Scientist: The target is Immunity protein 50 of a polymorphic toxin system, from an unclassified Rathayibacter.

Target sequence: MTTPGPRELLGVWVELEGADVNVMFELGDRLPMEQPDGWFSYGLRIINARGTFVKYFIARVTHDQATAYTFEFEKGTHTYYDPNRIEFRGTVLLAHFPNSTLDLAPGGSIAGFAVIDGNDIAENIRTYVLP

Starting minibinder: SVVYVVEFSRELLERSLAAFREVLRVYRENPEEGLRLLRRVFEELKKAKYGQDIIDAYNPAVTYFGSSEEGIERALEYMVRFLELQLGRL

Backbone model:
């Protein structure tokens, strides 16, 4: 990562509101609304203790637009959400995933990640689950 | 809120499967050359209808297996299986 400023993922916060999952991606600076030719994704990976459930909650950013989707790794299944589920709040990119299944039982793993153009990868970004 | 599912065409899936099989073959012999080929495949996918949605599966795969030389090989193998699975669903 050589581009300074806004695209660096500093942390991920997760909040459960009933059946909804809210994910907040804290960035190094305000994300510019005009991107060069590339695209990038910020995500949260959840693996249950048994390793039988692997689910991704992802905000993909292209140009001045972001798209929220989940990916169930074992099934190879995408679920895409309404574009209005993404909000840019200063240095935070907020993604809302209604009626999503999330297994946070002890013994599993939860980690944030960022991928830029499929090649520049930041892994194991610190993730916090809010009460 | 609207949730929708991507509909991949058979033509896109077959071309993508052939492309990822070639990337995997080249990567196993020369990882640097394999990555250069992968970047070209991504550039072509970005231009195709639903091509980005194929890339959307790669990003989870590489973060699942890790971005080491071995991890990328596993991710490429996953992509081949993912595309075969999508073809089987048509």

Colleague: Every structure and binding effect here is predicted, and none is measured.

Scientist: Does the Q86N variant bind less well than the starting design?

Colleague: Yes, it is predicted to bind less well. In the binder's helix 4, asparagine keeps glutamine's hydrogen bond to the backbone of target G76, but binder R89 loses its own bond there. The shorter amide may subtly shift this end of the helix.

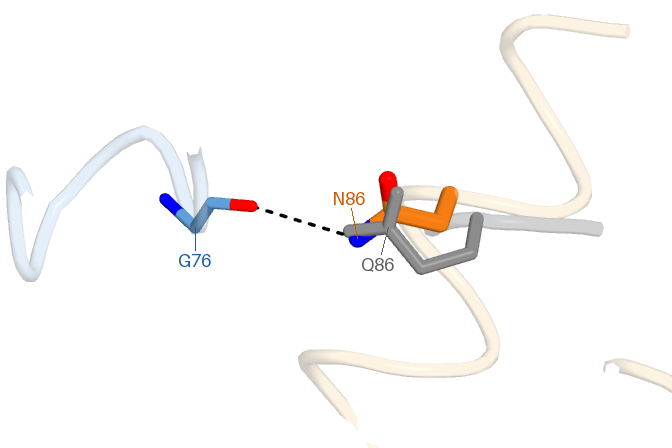
Q86N beside target G76, with the old side chain gray, the new one orange and target residues blue. Here and below, any dashes link polar atoms that lie close in one sampled model; the text goes by what most predictions agree on, which may be fewer bonds.

Scientist: Is I55V+Y58L+A61F worth synthesizing for tighter binding?

Colleague: No, predicted binding is far worse, with no reliable placement on the target. Before these helix 3 mutations, I55 rests against target W39, Y58 makes no lasting contact and A61 grazes target F73. Phenylalanine may crowd that spot, but the mutations aren't tested separately.

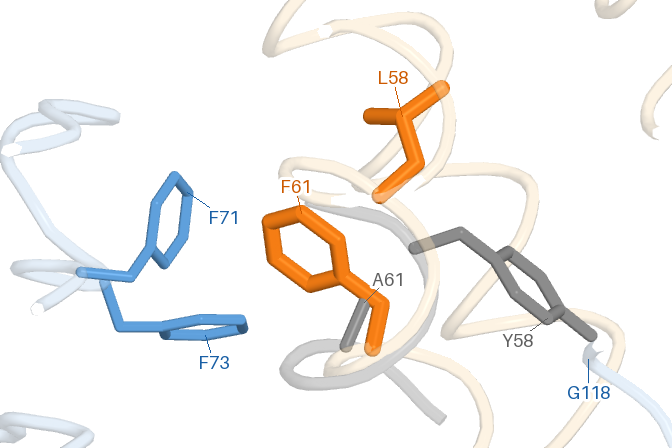
A61F and Y58L, overlaid on the earlier pose, with target F71, F73 and G118.

Scientist: Should I expect Y4W to leave binding intact, or change it?

Colleague: Expect it to stay about the same. In the binder's first strand, tryptophan lies against target Y80 as tyrosine does, though the backbone hydrogen bond to Y80 disappears. The larger ring seems tolerated without adding anything, and the starting design remains the running best.

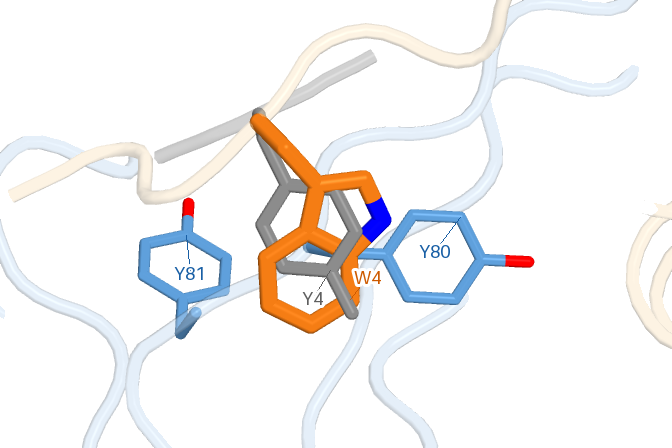
Y4W with target Y80 and Y81.

Scientist: Does F82Y disrupt the binder's association with the target?

Colleague: No, predicted association is essentially unaffected. In helix 4, either ring meets target F71 and G76. The added hydroxyl replaces packing against target H78 with a hydrogen bond, apparently an even trade. We keep phenylalanine.

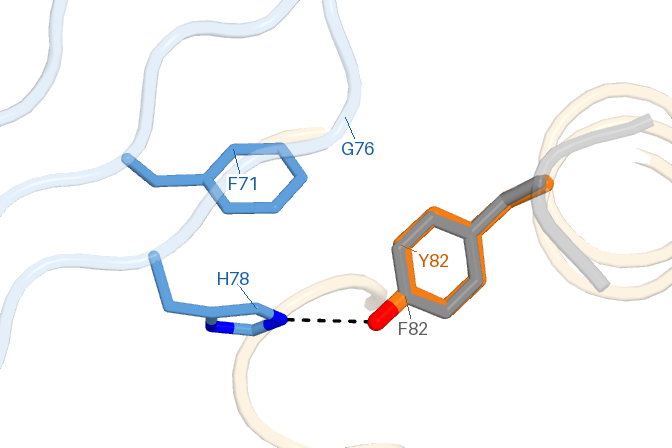
F82Y with target F71, G76 and H78.

Scientist: Does P60R bind less well than the running best?

Colleague: Yes, its predicted binding is weaker. The helix 3 proline nestles among target Y56, I58 and F71. Arginine adds hydrogen bonds to target Y69 and H78 but gives up I58, while binder D53 loses its bond to H78. Burying a charge in this largely hydrophobic patch may cost more than the new bonds repay.

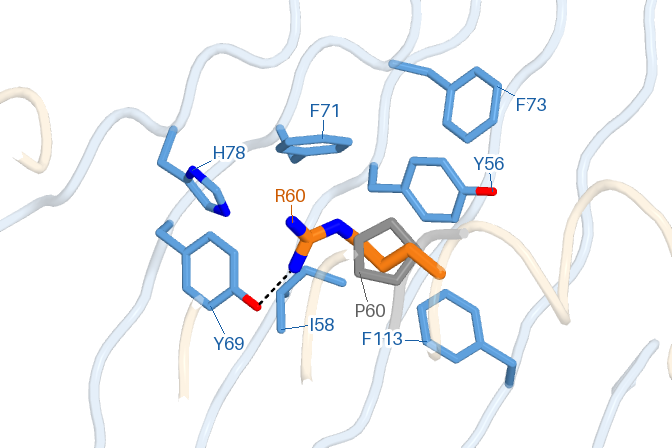
P60R with target Y56, I58, Y69, F71, F73, H78 and F113.

Scientist: Is A57G worth making if I want tighter binding?

Colleague: No, it is predicted to bind worse. Alanine's methyl group, on helix 3, sits against target F71, whereas glycine only brushes F71 and H78. That probably leaves a gap, and glycine also tends to loosen helices.

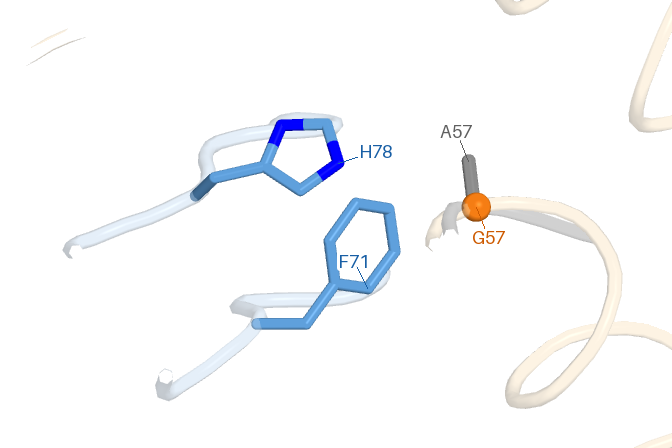
A57G with target F71 and H78.

Scientist: Would A57Q leave binding intact, or change it?

Colleague: Change it, much for the worse, in the prediction. No dependable bound arrangement emerges. The space beside target F71 that suits a methyl group presumably cannot take a long polar side chain.

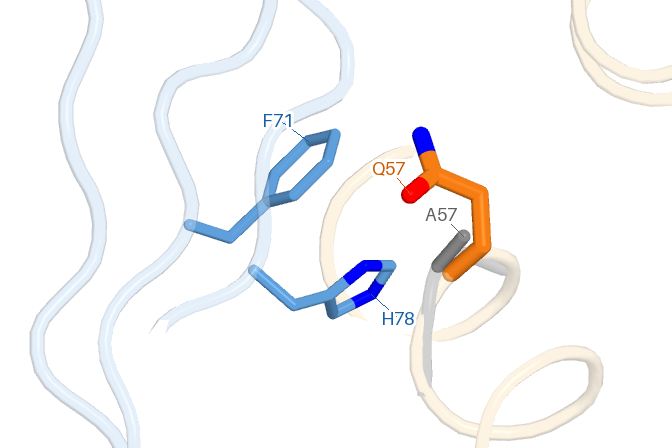
A57Q with target F71 and H78.

Scientist: Does A61W disrupt association?

Colleague: Yes, severely: the modelled binder finds no convincing way to dock. Alanine only skims target F73, which might suggest spare room. Yet both variants with a large ring here fare badly, so helix 3 probably lies too close to the target to fit one.

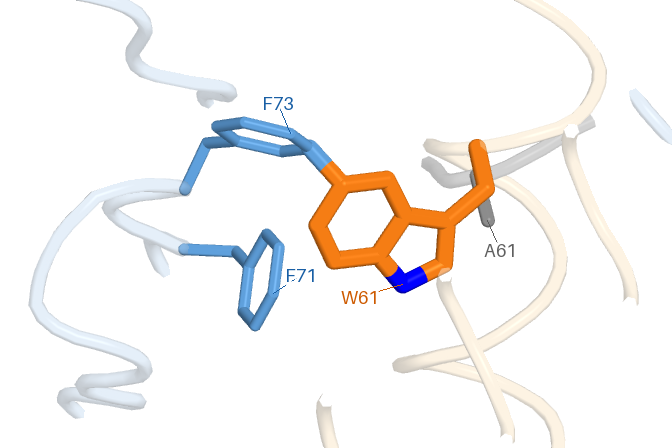
A61W with target F71 and F73.

Scientist: Does T63N+Y64H+F82M bind less well than the running best?

Colleague: Yes, far less well by prediction. On helix 3, N63 retains threonine's partners, target R45, Y56 and F113. H64 keeps target F73 but loses tyrosine's reach to I47 and V54. On helix 4, M82 leaves target F71 and H78, touching K75 and G76. Lost hydrophobic coverage is a plausible cause, though no single mutation can be blamed.

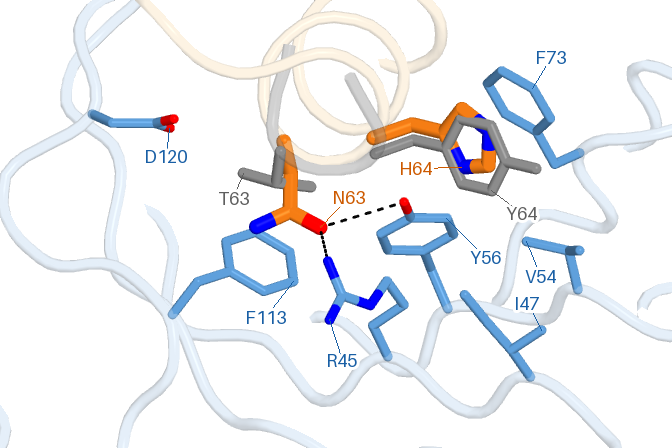
T63N and Y64H with target R45, I47, V54, Y56, F73, F113 and D120.

Scientist: Is A57I worth synthesizing for tighter binding?

Colleague: No, predicted binding is worse. Isoleucine touches target H78 as well as F71, but binder D53 and F82 lose contacts with H78, and binder T63 loses its hydrogen bond to target Y56. The extra bulk may wedge the surfaces apart. Alanine beats both the smaller and the larger replacements.

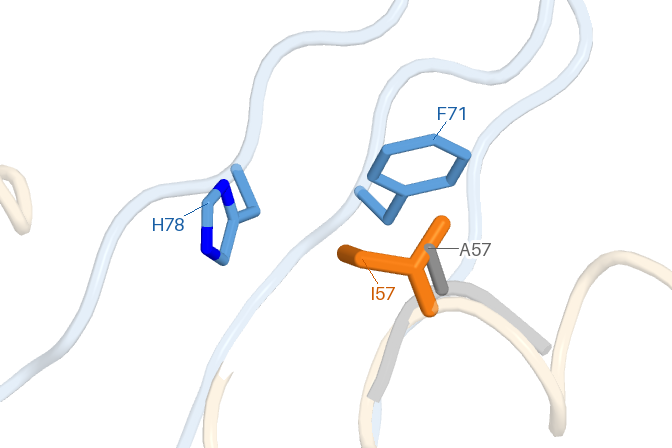
A57I with target F71 and H78.

Scientist: Should I expect D56Y+F65E+R89K to preserve binding or change it?

Colleague: Expect a large change for the worse, with no trustworthy bound structure. On helix 3, D56 normally forms a salt bridge with target R60 and hydrogen bonds with Y69 and Y80, while F65 covers target F73. On helix 4, R89 bonds to the target backbone at K75 and G76. Losing the salt bridge or putting an acid against F73 could each be costly.

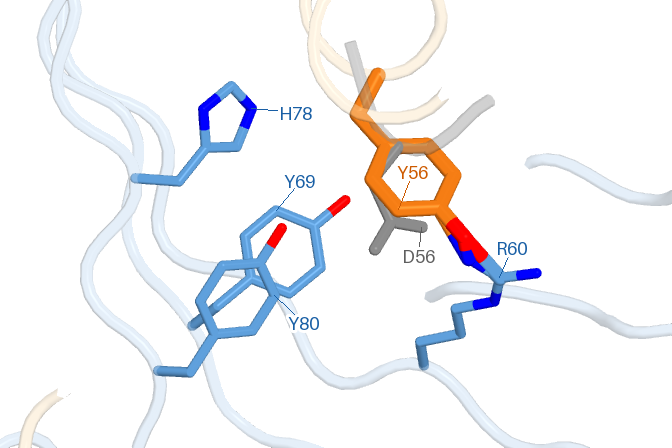
D56Y with target R60, Y69, H78 and Y80.

Scientist: Does Q52A disrupt association?

Colleague: No, it is predicted to promote association, and becomes the running best. Early in helix 3, glutamine leans on target W39 and R60, while alanine keeps just W39. Binder D56 gains a hydrogen bond to target Y69. Trimming a flexible side chain may let that neighbor settle, and alanine favors helices.

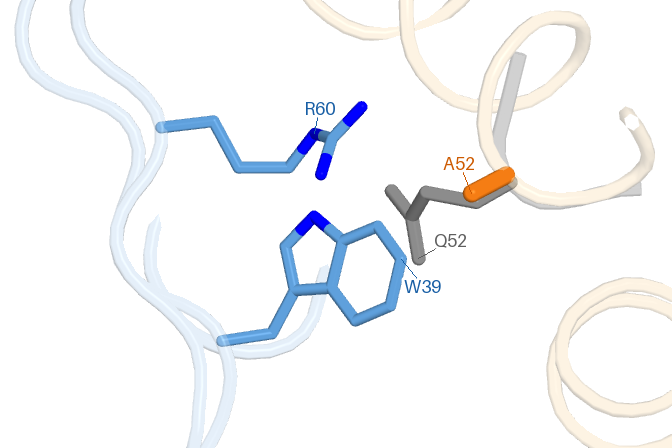
Q52A with target W39 and R60.

Scientist: On that background, does Y4R bind less well?

Colleague: No, predicted binding improves, so we carry it forward. Arginine still lies along target Y80, and binder D56 regains packing against target R60. However, the strand's backbone bond to Y80 goes, and the new positive charge sits near that same R60. These contacts don't readily explain the gain.

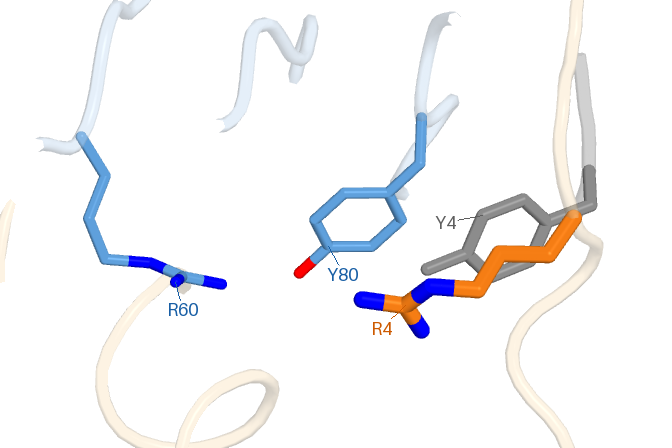
Y4R with target R60 and Y80.

Scientist: Is N59F+P60H+Q86N worth synthesizing for tighter binding?

Colleague: Likely yes. It is predicted to bind better and becomes the running best. F59 gives up asparagine's hydrogen bond to target S41 and spreads from V115 across N119, D120 and I121. H60 keeps proline's contacts with target Y56, I58 and F71, adding F113 and a hydrogen bond to Y69. N86 still bonds to target G76. Elsewhere, binder V6 gains backbone pairing with target H78, and binder K46 bonds to the backbone of target D117.

Scientist: Which mutation is responsible?

Colleague: That can't be separated. Q86N alone was unfavorable earlier, so the helix 3 rings are likelier contributors. Histidine is compact and can stay neutral, which may suit that patch better than arginine.

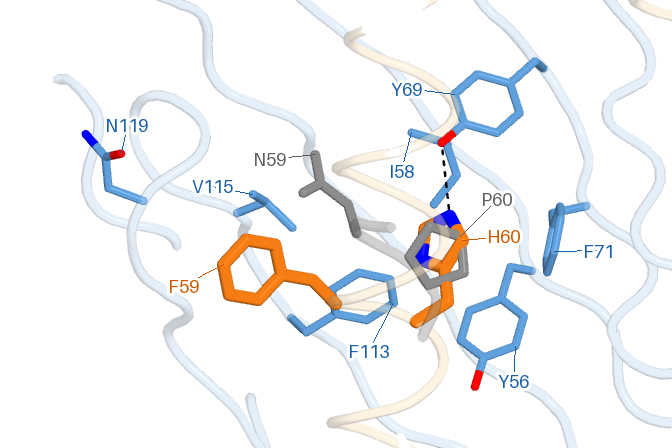
P60H and N59F with target Y56, I58, Y69, F71, F113, V115 and N119.

Scientist: Would R4N+F59M+Y64H leave binding intact, or change it?

Colleague: Change it for the worse, by prediction. N4 pairs with the backbone of target Y80, as R4 does in the running best. M59 trades target D120 for G118, H64 loses target I47, and binder K46 loses its hold on target D117 through N119. Both variants carrying Y64H lose I47 and fare worse, which hints that tyrosine's reach matters, though neither isolates it.

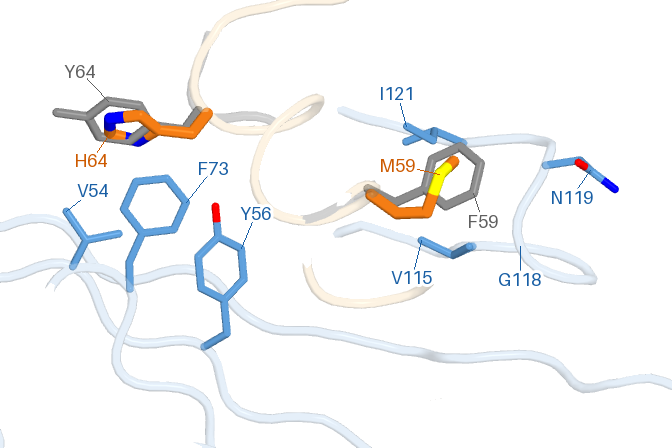
F59M and Y64H with target V54, Y56, F73, V115, G118, N119 and I121.

Scientist: Does F42Y+I55L+L85E disrupt association?

Colleague: Yes, the predicted disruption is large. On helix 2, F42 only grazes target G118, whereas tyrosine contacts W39 and G118 and bonds to the backbone of D117. Binder K46 loses its D117 and G118 contacts, perhaps displaced. L55 keeps target W39 but loses G118. On helix 4, E85 stays as peripheral as leucine, but brings an acid near target E74 and K75. The contacts don't fully account for so large a drop.

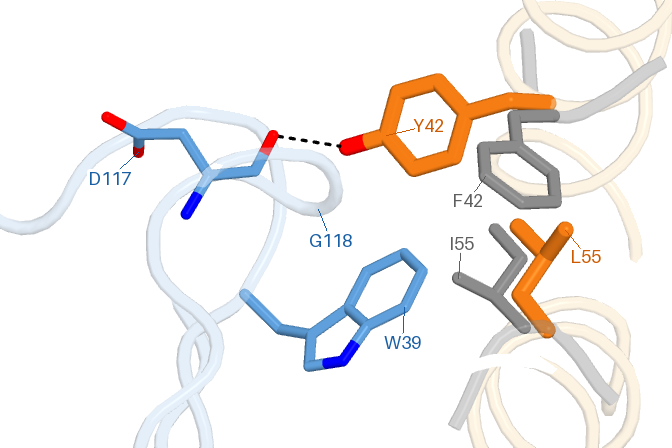
F42Y and I55L with target W39, D117 and G118.

Scientist: Does D53R+I55H+F82P bind less well than the running best?

Colleague: Yes, it is predicted to bind far less well and has no credible docked position. D53, on helix 3, forms a salt bridge with target R60 and hydrogen bonds with H78 and Y80, so arginine would turn attraction into repulsion. Histidine replaces a hydrophobic contact with target W39. Proline removes the ring against target F71 and may kink helix 4. Any of these could contribute.

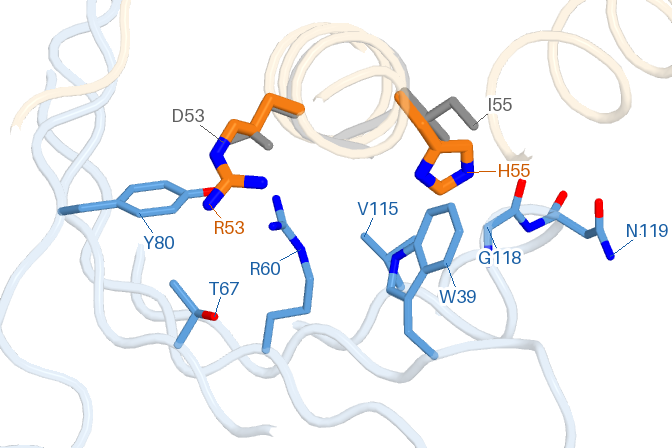
D53R and I55H, overlaid on the earlier pose, with target W39, R60, T67, Y80, V115, G118 and N119.

Scientist: Which design is best overall?

Colleague: The one carrying Y4R+Q52A+N59F+P60H+Q86N. It is predicted to bind far better than the start, with a confidently modelled interface.

Its sequence is: SVVRVVEFSRELLERSLAAFREVLRVYRENPEEGLRLLRRVFEELKKAKYGADIIDAYFHAVTYFGSSEEGIERALEYMVRFLELNLGRL

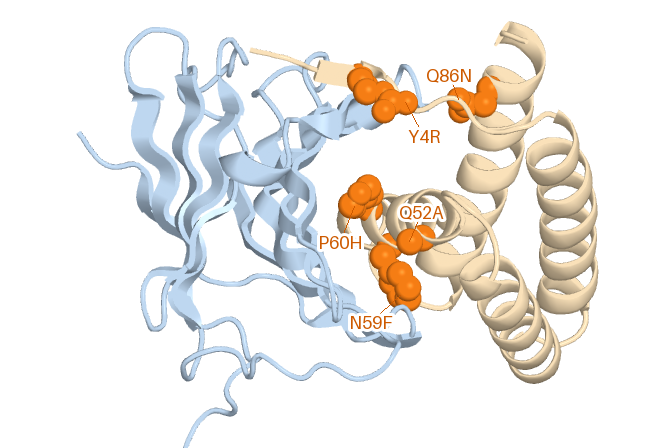
The final complex, with the target pale blue, the binder pale orange and side chains that differ from the start as orange spheres.

Scientist: What does this target want from a binder?

Colleague: The predictions favor a close fit of helix 3 against the target's hydrophobic sheet. That means alanine at binder positions 57 and 61, facing target F71 and F73, and alanine over glutamine at 52. Rings appear to suit the surrounding surface: F59 over target V115 and I121, H60 among Y56, I58 and F71, and Y64 reaching I47 and V54. Binder F65 and Y78 cover target F73, and position 82 accepts phenylalanine or tyrosine.

Around that center, the best design keeps acidic D53 and D56 beside target R60, I55 against target W39, and hydrogen bonds from K46, T63, N86 and R89. Its N-terminal stretch pairs with the backbone of target H78 and Y80, with arginine preferred at 4. Many of these preferences rest on combined mutations or contacts alone, so they are less certain.

The predictions argue against glycine or larger residues at 57, big rings at 61 and arginine at 60, and more tentatively against shrinking Y64 or removing the acids. Extra contacts seem to help only when the neighboring residues keep their fit.